The target was a Coenzyme Q-binding protein COQ10 START domain-containing protein from Pseudonocardiaceae.

Target sequence: MTGARYRFRSSWLLPGTVPERVFDVVTDLAGYPKWWSDVRAVRRVDDDTAELVCRSRLPFRIVVRMHRDHQDERTGLMRVRLSGDLDGTLAGAVRAAGAGTLLEITQDVQARKELLRRFDTVARPLFRANHALMMRRGHRGLSAYLA

Starting antibody Fv (heavy chain H: and light chain L:, each numbered sequentially; target residues carry no prefix): VH: QVQLQQSDAELVKPGASVKISCKASGYDITEDSVHWVKQKPEQGLEWIGYIAARNGKTKYNEKFKGKATLTADKSSSTAYMQLNSLTSEDSAVYFCKMPLPDYWGQGTTLTVSS VL: DIVMTQSQKFMSTSLGNRVSVTCKASQNINRIVAWFQQKPGQSPKTLIYSASMRVSGVPDRFTGSGSGTDFTLTINNVQSEDLAEYFCQQEYVTPFTFGGGTKLEIK

This is the structural model for those sequences.
């Protein structure tokens, strides 16, 4: 019926860059493939909506539609609504941290039943591990892109 | 099965207005945006604009600002494009489309003739 | 506005051959380009999005490539039903502009 629910929190320290630059890069929905290798494709639906195709280590792809819900450059806060293979929210906050920027990411998502079938009987631990690897690659990719 | 059904061909006089409809079936129009495209045989394809039915937000190609007005009715899952102050340059086939997957309307031929 | 240029207006080929349709953007658009097929009297049909991602149901003989400003749609093993006009479109920034089109004829 309902898919499994996941809540993730990630903190990405990005040395040697300012919050404004980080905010601009992560809110550019068409730009993700430039720095995040797991994001295979983006198609812009409109100014506030894009569809992302993500490749996991497993032999399937994850397709999500991101809808810009809130974006405030002055506060560094952003939030998108997710639909598709994952339903829920993804929120970001940027702030200065020493000589760099801290990007806080929270995800509150529900995997669709189809996604659980693709993962089969080992679904939750494997999905969490795959998510952690994907986020680690995103952190490294963004750090390299901004350097 | 998603289908986009557009209103019938129109023959109108210069100076008139026309409202072309695009009805989505098998899909909730509020989950996407409806784009409009103009096609003339000699001039190819031109993007007119979009309407995001969820919140009514529109974006227009500057070339069509004042010429086209995009609206949507969520309850009937129908998008509309009104074209004002018609001239012979507005004679074309007009398509509605949704970005993903490939959902294009069948096209509405508009002929503006004096 | 980003100009999308398809320098070849017409192409002629034989059944079974490989043909490449090119499209050049006036500025870097990453990979945010789509390719459409339009047969006479019909609506366009999307073949490729994001430069190389094939839409479900599109034959494997259609492939897309390119990044930045130069993009190519390649049709391998051309079939008689591939007689159509092919357009590129950038989806990077509004207005989402189209190329001028390339008409493919089959001898």
């Amino acid at each position: 019926m309902t898919g499994a629910r996941y809540r993730f929190r990630s903190s990405w320290l990005l040395p040697g860059t300012v919050p404004e630059r980080v905010f601009d890069v992560v809110t550019d929905l068409a730009g993700y493939p430039k720095w995040w290798s797991d994001v295979r494709a983006v198609r812009r639906v409109d100014d506030d909506t894009a569809e992302l195709v993500c490749r996991s280590r497993l032999p399937f792809r994850i397709v999500v539609r991101m809808h810009r819900d809130h974006q405030d450059e002055r506060t560094g806060l952003m939030r998108v609504r997710l639909s598709g293979d994952l339903d829920g929210t993804l929120a970001g906050a940027v702030r200065a941290a020493g000589a760099g920027t801290l990007l806080e990411i929270t995800q509150d998502v529900q995997a669709r039943k189809e996604l659980l079938r693709r993962f089969d009987t080992v679904a939750r631990p494997l999905f969490r591990a795959n998510h952690a690897l994907m986020m680690r690659r995103g952190h490294r990719g963004l750090s390299a892109y901004l350097a | 099965q998603v289908q986009l059904q557009q209103s019938d061909a129109e023959l109108v006089k210069p100076g008139a207005s026309v409202k072309i409809s695009c009805k989505a079936s098998g899909y909730d129009i509020t989950e996407d945006s409806v784009h409009w495209v103009k096609q003339k045989p000699e001039q190819g394809l031109e993007w007119i604009g979009y309407i995001a039915a969820r919140n009514g937000k529109t974006k227009y190609n500057e070339k069509f600002k004042g010429k086209a007005t995009l609206t949507a009715d969520k309850s009937s899952s129908t998008a509309y494009m009104q074209l004002n102050s018609l001239t012979s340059e507005d004679s074309a086939v007009y398509f509605c489309k949704m970005p993903l997957p490939d959902y294009w309307g069948q096209g509405t031929t508009l002929t503006v003739s004096s | 506005d980003i100009v999308m240029t398809q320098s070849q207006k017409f192409m002629s080929t034989s059944l079974g051959n490989r043909v490449s349709v090119t499209c050049k953007a006036s500025q870097n658009i990453n990979r945010i380009v789509a390719w459409f097929q339009q047969k006479p009297g019909q609506s366009p049909k999307t073949l490729i999005y994001s430069a190389s991602m094939r839409v479900s149901g599109v034959p494997d003989r259609f492939t897309g490539s390119g990044s930045g400003t130069d993009f190519t749609l390649t049709i391998n093993n051309v079939q008689s039903e591939d007689l159509a006009e092919y357009f590129c479109q950038q989806e990077y920034v509004t207005p989402f502009t189209f190329g001028g089109g390339t008409k493919l004829e089959i001898k």

All structures and effects reported here were predicted computationally, and none was measured.

The first variant, L:I32L+L:F96W, was classified as affinity-enhancing in the prediction. In CDR-L1, L:I32 had packed against V42, and the leucine kept that contact while also reaching A30. Its different branching may have suited this small nonpolar patch. In CDR-L3, L:W96 lay against R44 as the phenylalanine had, offering the arginine a broader aromatic face. The contributions were not separated, and both changes entered the template, the best design so far.

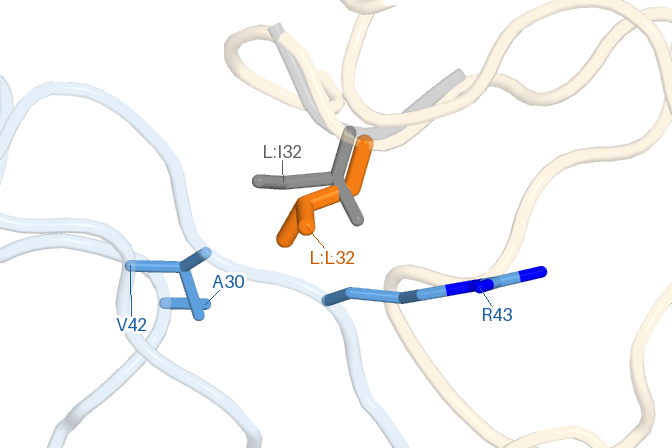
L:I32L beside A30, V42 and R43, with the old side chain in gray, the new one in orange and target residues in blue. Dashes in these pictures mark polar contacts in a single prediction; some don't hold up in repeat predictions, and the text doesn't count them.

When H:L100V+L:L32K was examined, predicted binding was greatly diminished. In the template, H:L100 of CDR-H3 rested on R43, V45, E51 and R65, and L:L32 on A30 and V42. The variant could not be placed reliably on the target, so its contacts were unknown. A lysine on a nonpolar patch near target arginines was a plausible liability, although the valine could not be excluded. The template was retained.

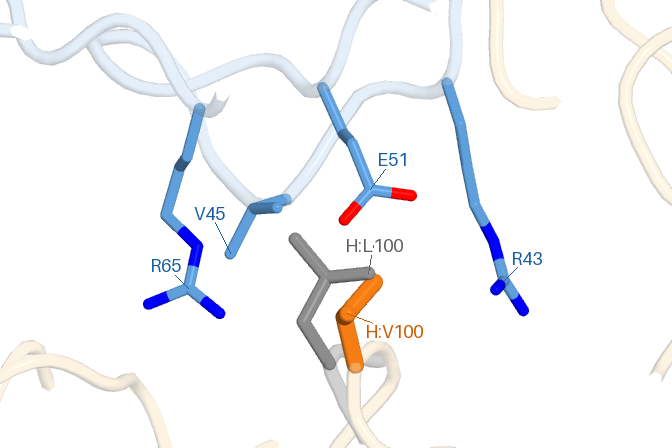
H:L100V overlaid on the template pose, with R43, V45, E51 and R65.

H:H35F+L:Y92W appeared to leave predicted affinity lower and was not adopted. H:H35 in CDR-H1 had formed a hydrogen bond to the V45 backbone, whereas phenylalanine, which has no polar side-chain atoms, only packed against V45. Nearby H:S33 also lost its bond to that backbone and bonded to D46 instead. L:W92 preserved the main-chain hydrogen bond to R44 and added packing on K34. Poorer pairing with the V45 backbone therefore seemed the likelier cause.

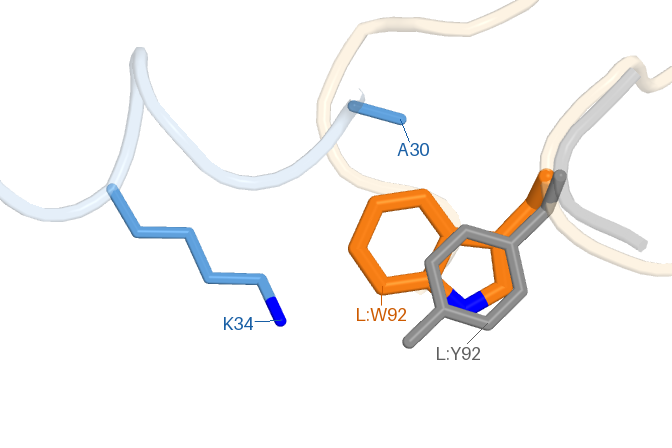
L:Y92W with A30 and K34.

The variant H:L100I+L:T94Y was classed as affinity-neutral by computation. The isoleucine covered the same residues as the leucine and added a backbone hydrogen bond to R65. L:T94 in CDR-L3 had only grazed D47, while the tyrosine packed against it, as did H:K59. These extra contacts brought no net benefit, and the template stood.

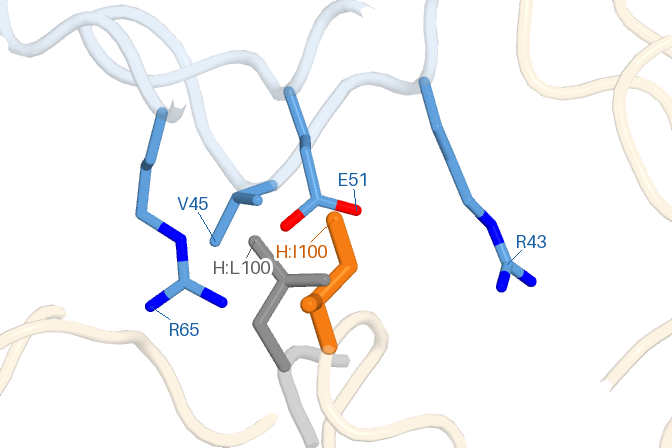
H:L100I among R43, V45, E51 and R65.

With H:K57S+L:L32S+L:Y92K, modelled binding was sharply diminished. Serine at H:57 in CDR-H2 removed the salt bridge to D48, and serine at L:32 gave up the packing on A30 and V42. Neither short side chain found a lasting replacement contact. L:K92 kept the bond to R44, which needed only the main chain. Losing both a charge pair and a hydrophobic contact could account for the result, and the variant was discarded.

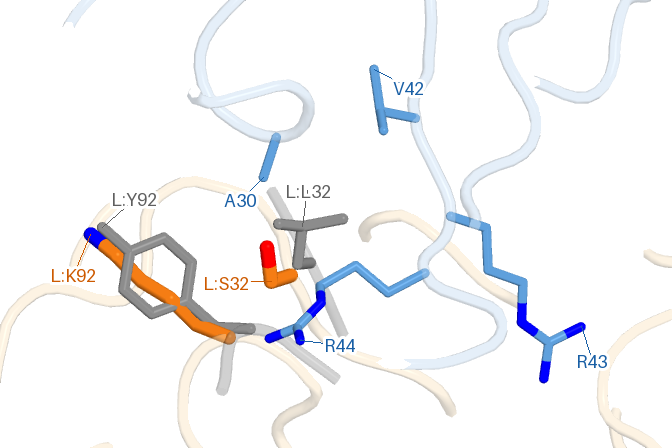
L:L32S and L:Y92K with A30, V42, R43 and R44.

It seemed from the prediction that H:S33Y+H:L100Q left affinity far lower. No reliable bound structure emerged. In the template, H:S33 sat against D46 and bonded to the V45 backbone, a close approach that may have left no room for a tyrosine ring. Glutamine also put a polar amide where leucine had covered V45 and its neighbors. Either could have been responsible, and neither was kept.

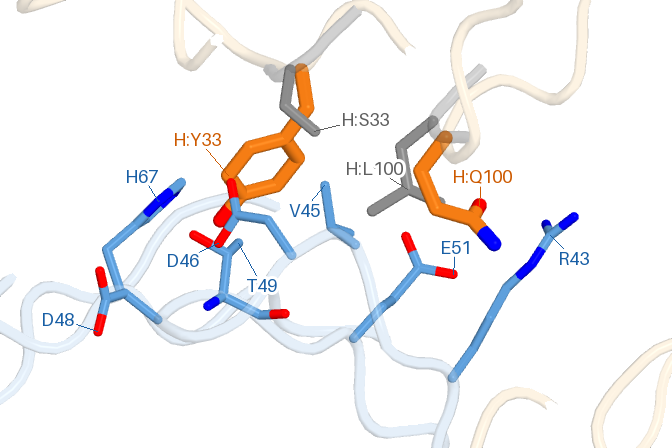
H:L100Q and H:S33Y overlaid on the template pose, with R43, V45, D46, D48, E51 and H67.

H:K97L+L:Y49L fell into the affinity-reducing class in the model. H:K97 in CDR-H3 had placed a positive charge near R43, and the leucine removed it without making a steady contact of its own. At framework position L:49, leucine still packed against R43, as tyrosine had. Since relieving repulsion should help, the cost may have come from losing the flat ring beside the arginine or from a structural role of H:K97. The template was unchanged.

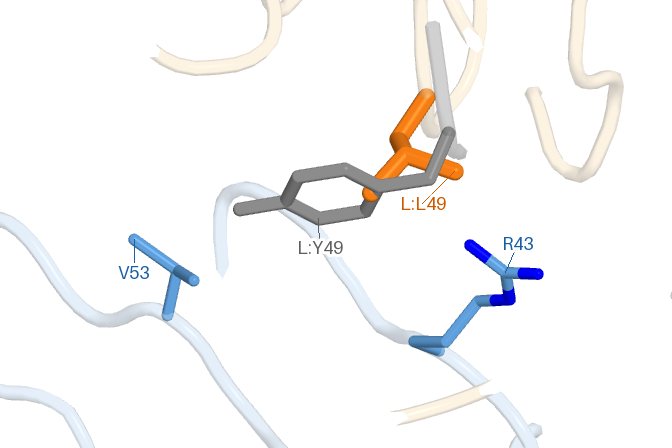
L:Y49L with R43 and V53.

The single change L:S50D was examined next, and predicted binding was essentially unaffected. This CDR-L2 aspartate retained the serine's hydrogen bond to the V42 backbone and packed on A41 and V42, while L:R31 gained a bond to the R40 backbone. The new carboxylate formed no salt bridge, which may explain why it was merely tolerated. It was not carried forward.

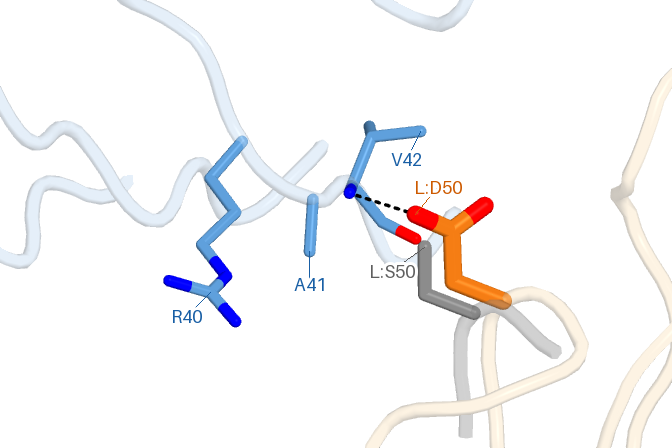
L:S50D beside R40, A41 and V42.

H:L100I on its own appeared to leave computed affinity higher and joined the template. The isoleucine packed on R43, V45 and E51, and its contact with R65 became a backbone hydrogen bond. In the light chain, L:N30 gained packing on A30 and L:L32 on R44, suggesting a small adjustment of the whole interface. The earlier neutral result for H:L100I+L:T94Y implied that the tyrosine had offset this benefit.

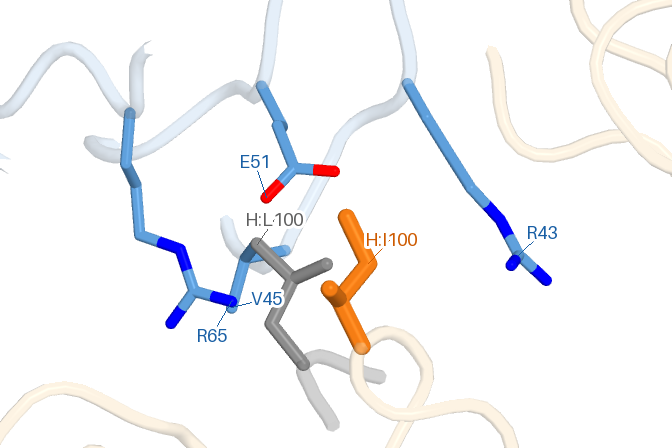
H:L100I with R43, V45, E51 and R65.

For H:D32Q+H:V34I+H:I100G, the predicted classification was affinity-enhancing. In CDR-H1, the salt bridge from H:D32 to R65 became a neutral hydrogen bond, and H:34 made no persistent target contact as either residue. Glycine surrendered the isoleucine's packing and its bond to R65, forming a backbone bond to R43 instead. L:E91 stopped packing on R43, and H:K97 no longer lay close to that arginine. Reduced repulsion may have helped, but the contacts did not fully explain the gain. All three changes were adopted.

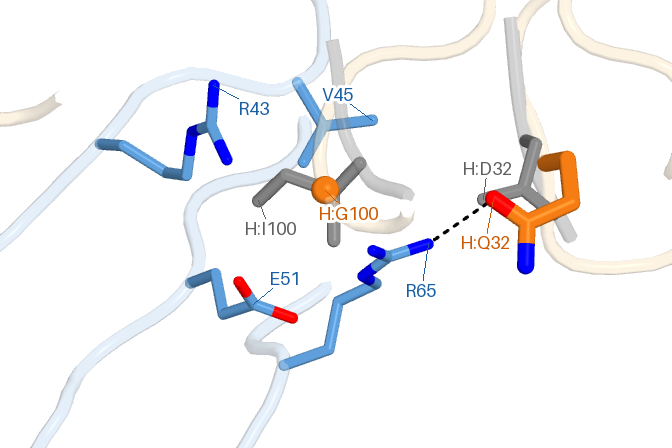
H:I100G and H:D32Q with R43, V45, E51 and R65.

When L:N30W+L:R31S was examined, modelled binding was enhanced. L:N30 had hydrogen-bonded to K34. The tryptophan instead spread across helix residues A30, G31 and K34 and bonded to D28, with which L:Y92 also gained a hydrogen bond. Small alanine and glycine residues leave a helix surface open to a large ring, and the indole NH can pair with a carboxylate. L:31 had no stable contact before or after, so the tryptophan was the likelier contributor, though it was not tested alone. Both changes passed into the template.

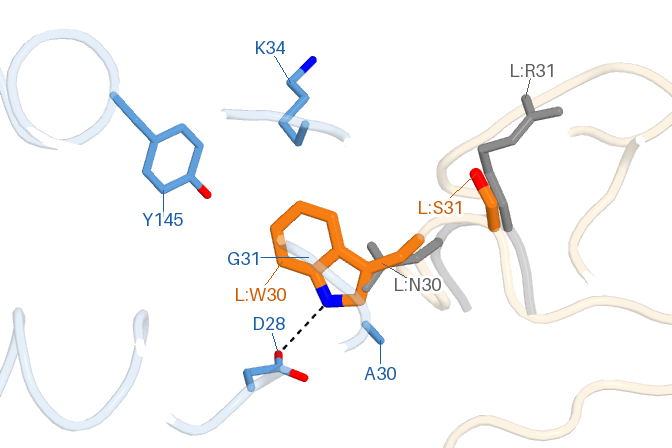
L:N30W and L:R31S with D28, A30, G31, K34 and Y145.

H:P99L+L:Y49H+L:T94S seemed to leave predicted affinity about where it was. Leucine at H:99 in CDR-H3 exchanged a backbone hydrogen bond to R43 for packing against it, and the backbone bond of H:G100 moved from R43 to R65. L:H49 kept an aromatic ring on R43, and L:S94 kept the threonine's hydrogen bond to D47. With contacts largely conserved or traded, the template was left as it was.

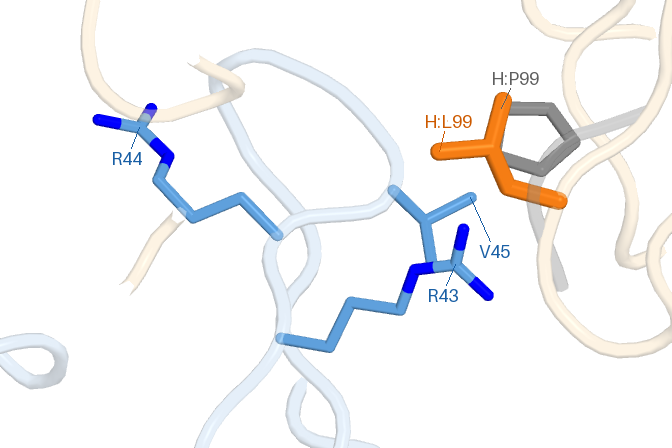
H:P99L with R43, R44 and V45.

The variant L:L32Y+L:S52L was classified by the prediction as strongly affinity-reducing and was set aside. L:L32 had packed on A30 and R44. Tyrosine added V42, R43 and a bond to the A30 backbone, while L:Y49 reached V53 and L:M53 reached R61. However, L:W30 and L:Y92 both lost their bonds to D28, and L:Y92 left A30. In CDR-L2, L:L52 lost the serine's marginal contact with R40. The bulky tyrosine may have displaced its neighbors, making contacts at the expense of more useful ones.

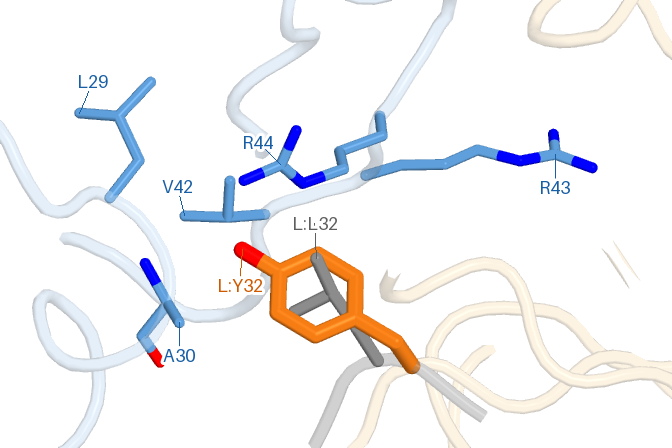
L:L32Y among L29, A30, V42, R43 and R44.

With H:Q32I+H:Y50G+H:G100I, computed binding was severely diminished, and the template was kept. H:Y50 in CDR-H2 had packed on D46 and D47 and bonded to both the backbone and side chain of D47; glycine did none of this. H:I32 lost a faint contact with R65. H:I100 restored packing on R43, V45, E51 and R65, but H:K97 was again near R43, and L:W30 lost D28, A30 and G31. Because isoleucine had served well at H:100 earlier, removal of the tyrosine was the leading suspect.

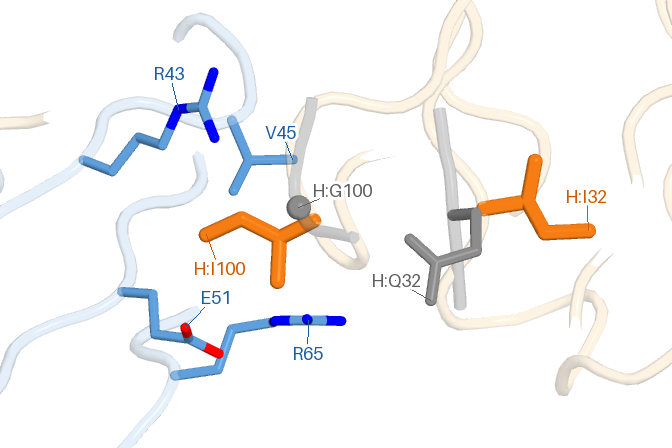
H:G100I and H:Q32I with R43, V45, E51 and R65.

H:G100L appeared to leave modelled affinity much the same and was not retained. Leucine packed on R43, V45 and E51, and the backbone bond shifted from R43 to R65, while H:K97 again approached R43. Added packing and renewed repulsion may have cancelled. In this background, glycine thus held no clear advantage over the original residue.

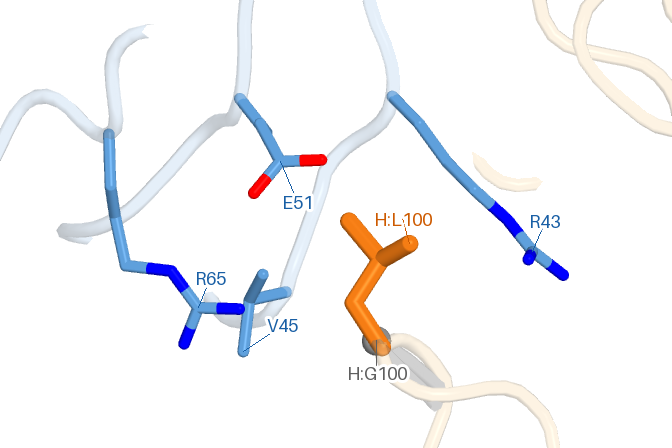
H:G100L with R43, V45, E51 and R65.

H:K57P+L:Y49E was classed as affinity-reducing in the prediction and was not adopted. The glutamate kept the packing on R43 and formed a salt bridge with it, but H:D102 lost its own bridge to that arginine, and the H:G100 backbone bond moved to R65. Proline abolished the H:K57 salt bridge with D48, and H:Y50 lost its bond to the D47 side chain. The new charge pair apparently just replaced an existing one, while the hold on the acidic loop weakened.

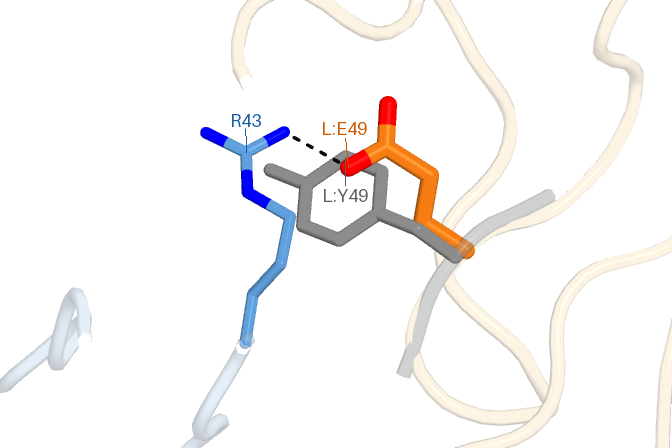
L:Y49E beside R43.

The best design overall combined H:D32Q+H:V34I+H:L100G with L:N30W+L:R31S+L:I32L+L:F96W. Its interface was modelled with confidence, and it was predicted to bind far better than the starting antibody.

Final sequence: VH: QVQLQQSDAELVKPGASVKISCKASGYDITEQSIHWVKQKPEQGLEWIGYIAARNGKTKYNEKFKGKATLTADKSSSTAYMQLNSLTSEDSAVYFCKMPGPDYWGQGTTLTVSS VL: DIVMTQSQKFMSTSLGNRVSVTCKASQNIWSLVAWFQQKPGQSPKTLIYSASMRVSGVPDRFTGSGSGTDFTLTINNVQSEDLAEYFCQQEYVTPWTFGGGTKLEIK

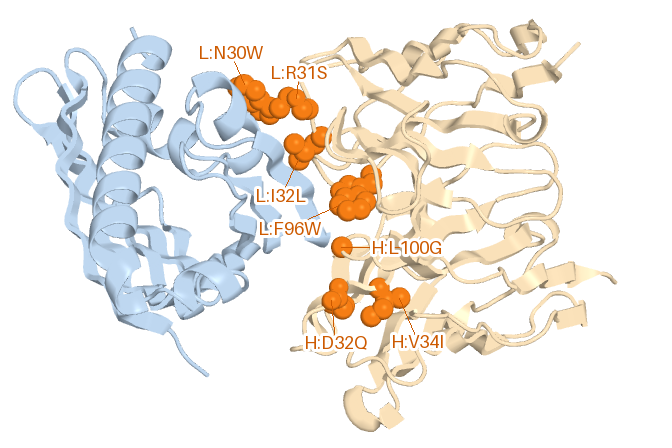
The final complex, with the target in pale blue, the antibody in pale orange and side chains differing from the start as orange spheres.

Overall, the predictions favored a binder that followed the strand from R40 to D46 and held the surfaces on either side, although most positions were changed only in combination. On the helix side, they favored a large aromatic at L:30 over A30, G31 and K34, with L:W30 and L:Y92 both bonding to D28. L:32 suited a medium aliphatic side chain, preferably leucine; lysine, serine and tyrosine there each accompanied a large loss.

Along the strand, the preferred design used polar groups at L:S50 and H:H35 for the V42 and V45 backbones, a small H:S33 against D46, and L:W96 against R44 and V45. R43 was met by a ring at L:49, the carboxylates of L:E91 and H:D102, and the main chain of H:P99 and H:G100. H:100 accepted glycine, leucine or isoleucine. The acidic loop was best matched by H:Y50, with H:K59 and H:K57 pairing with D47 and D48, while H:E31 engaged R65 and R81.

The predictions argued against removing H:Y50 or H:K57, placing bulky or purely hydrophobic rings at H:33 or H:35, and losing the aromatic ring at L:49. Additional contacts were not in themselves favored, particularly when they came at the cost of the bonds to D28 or the acidic loop.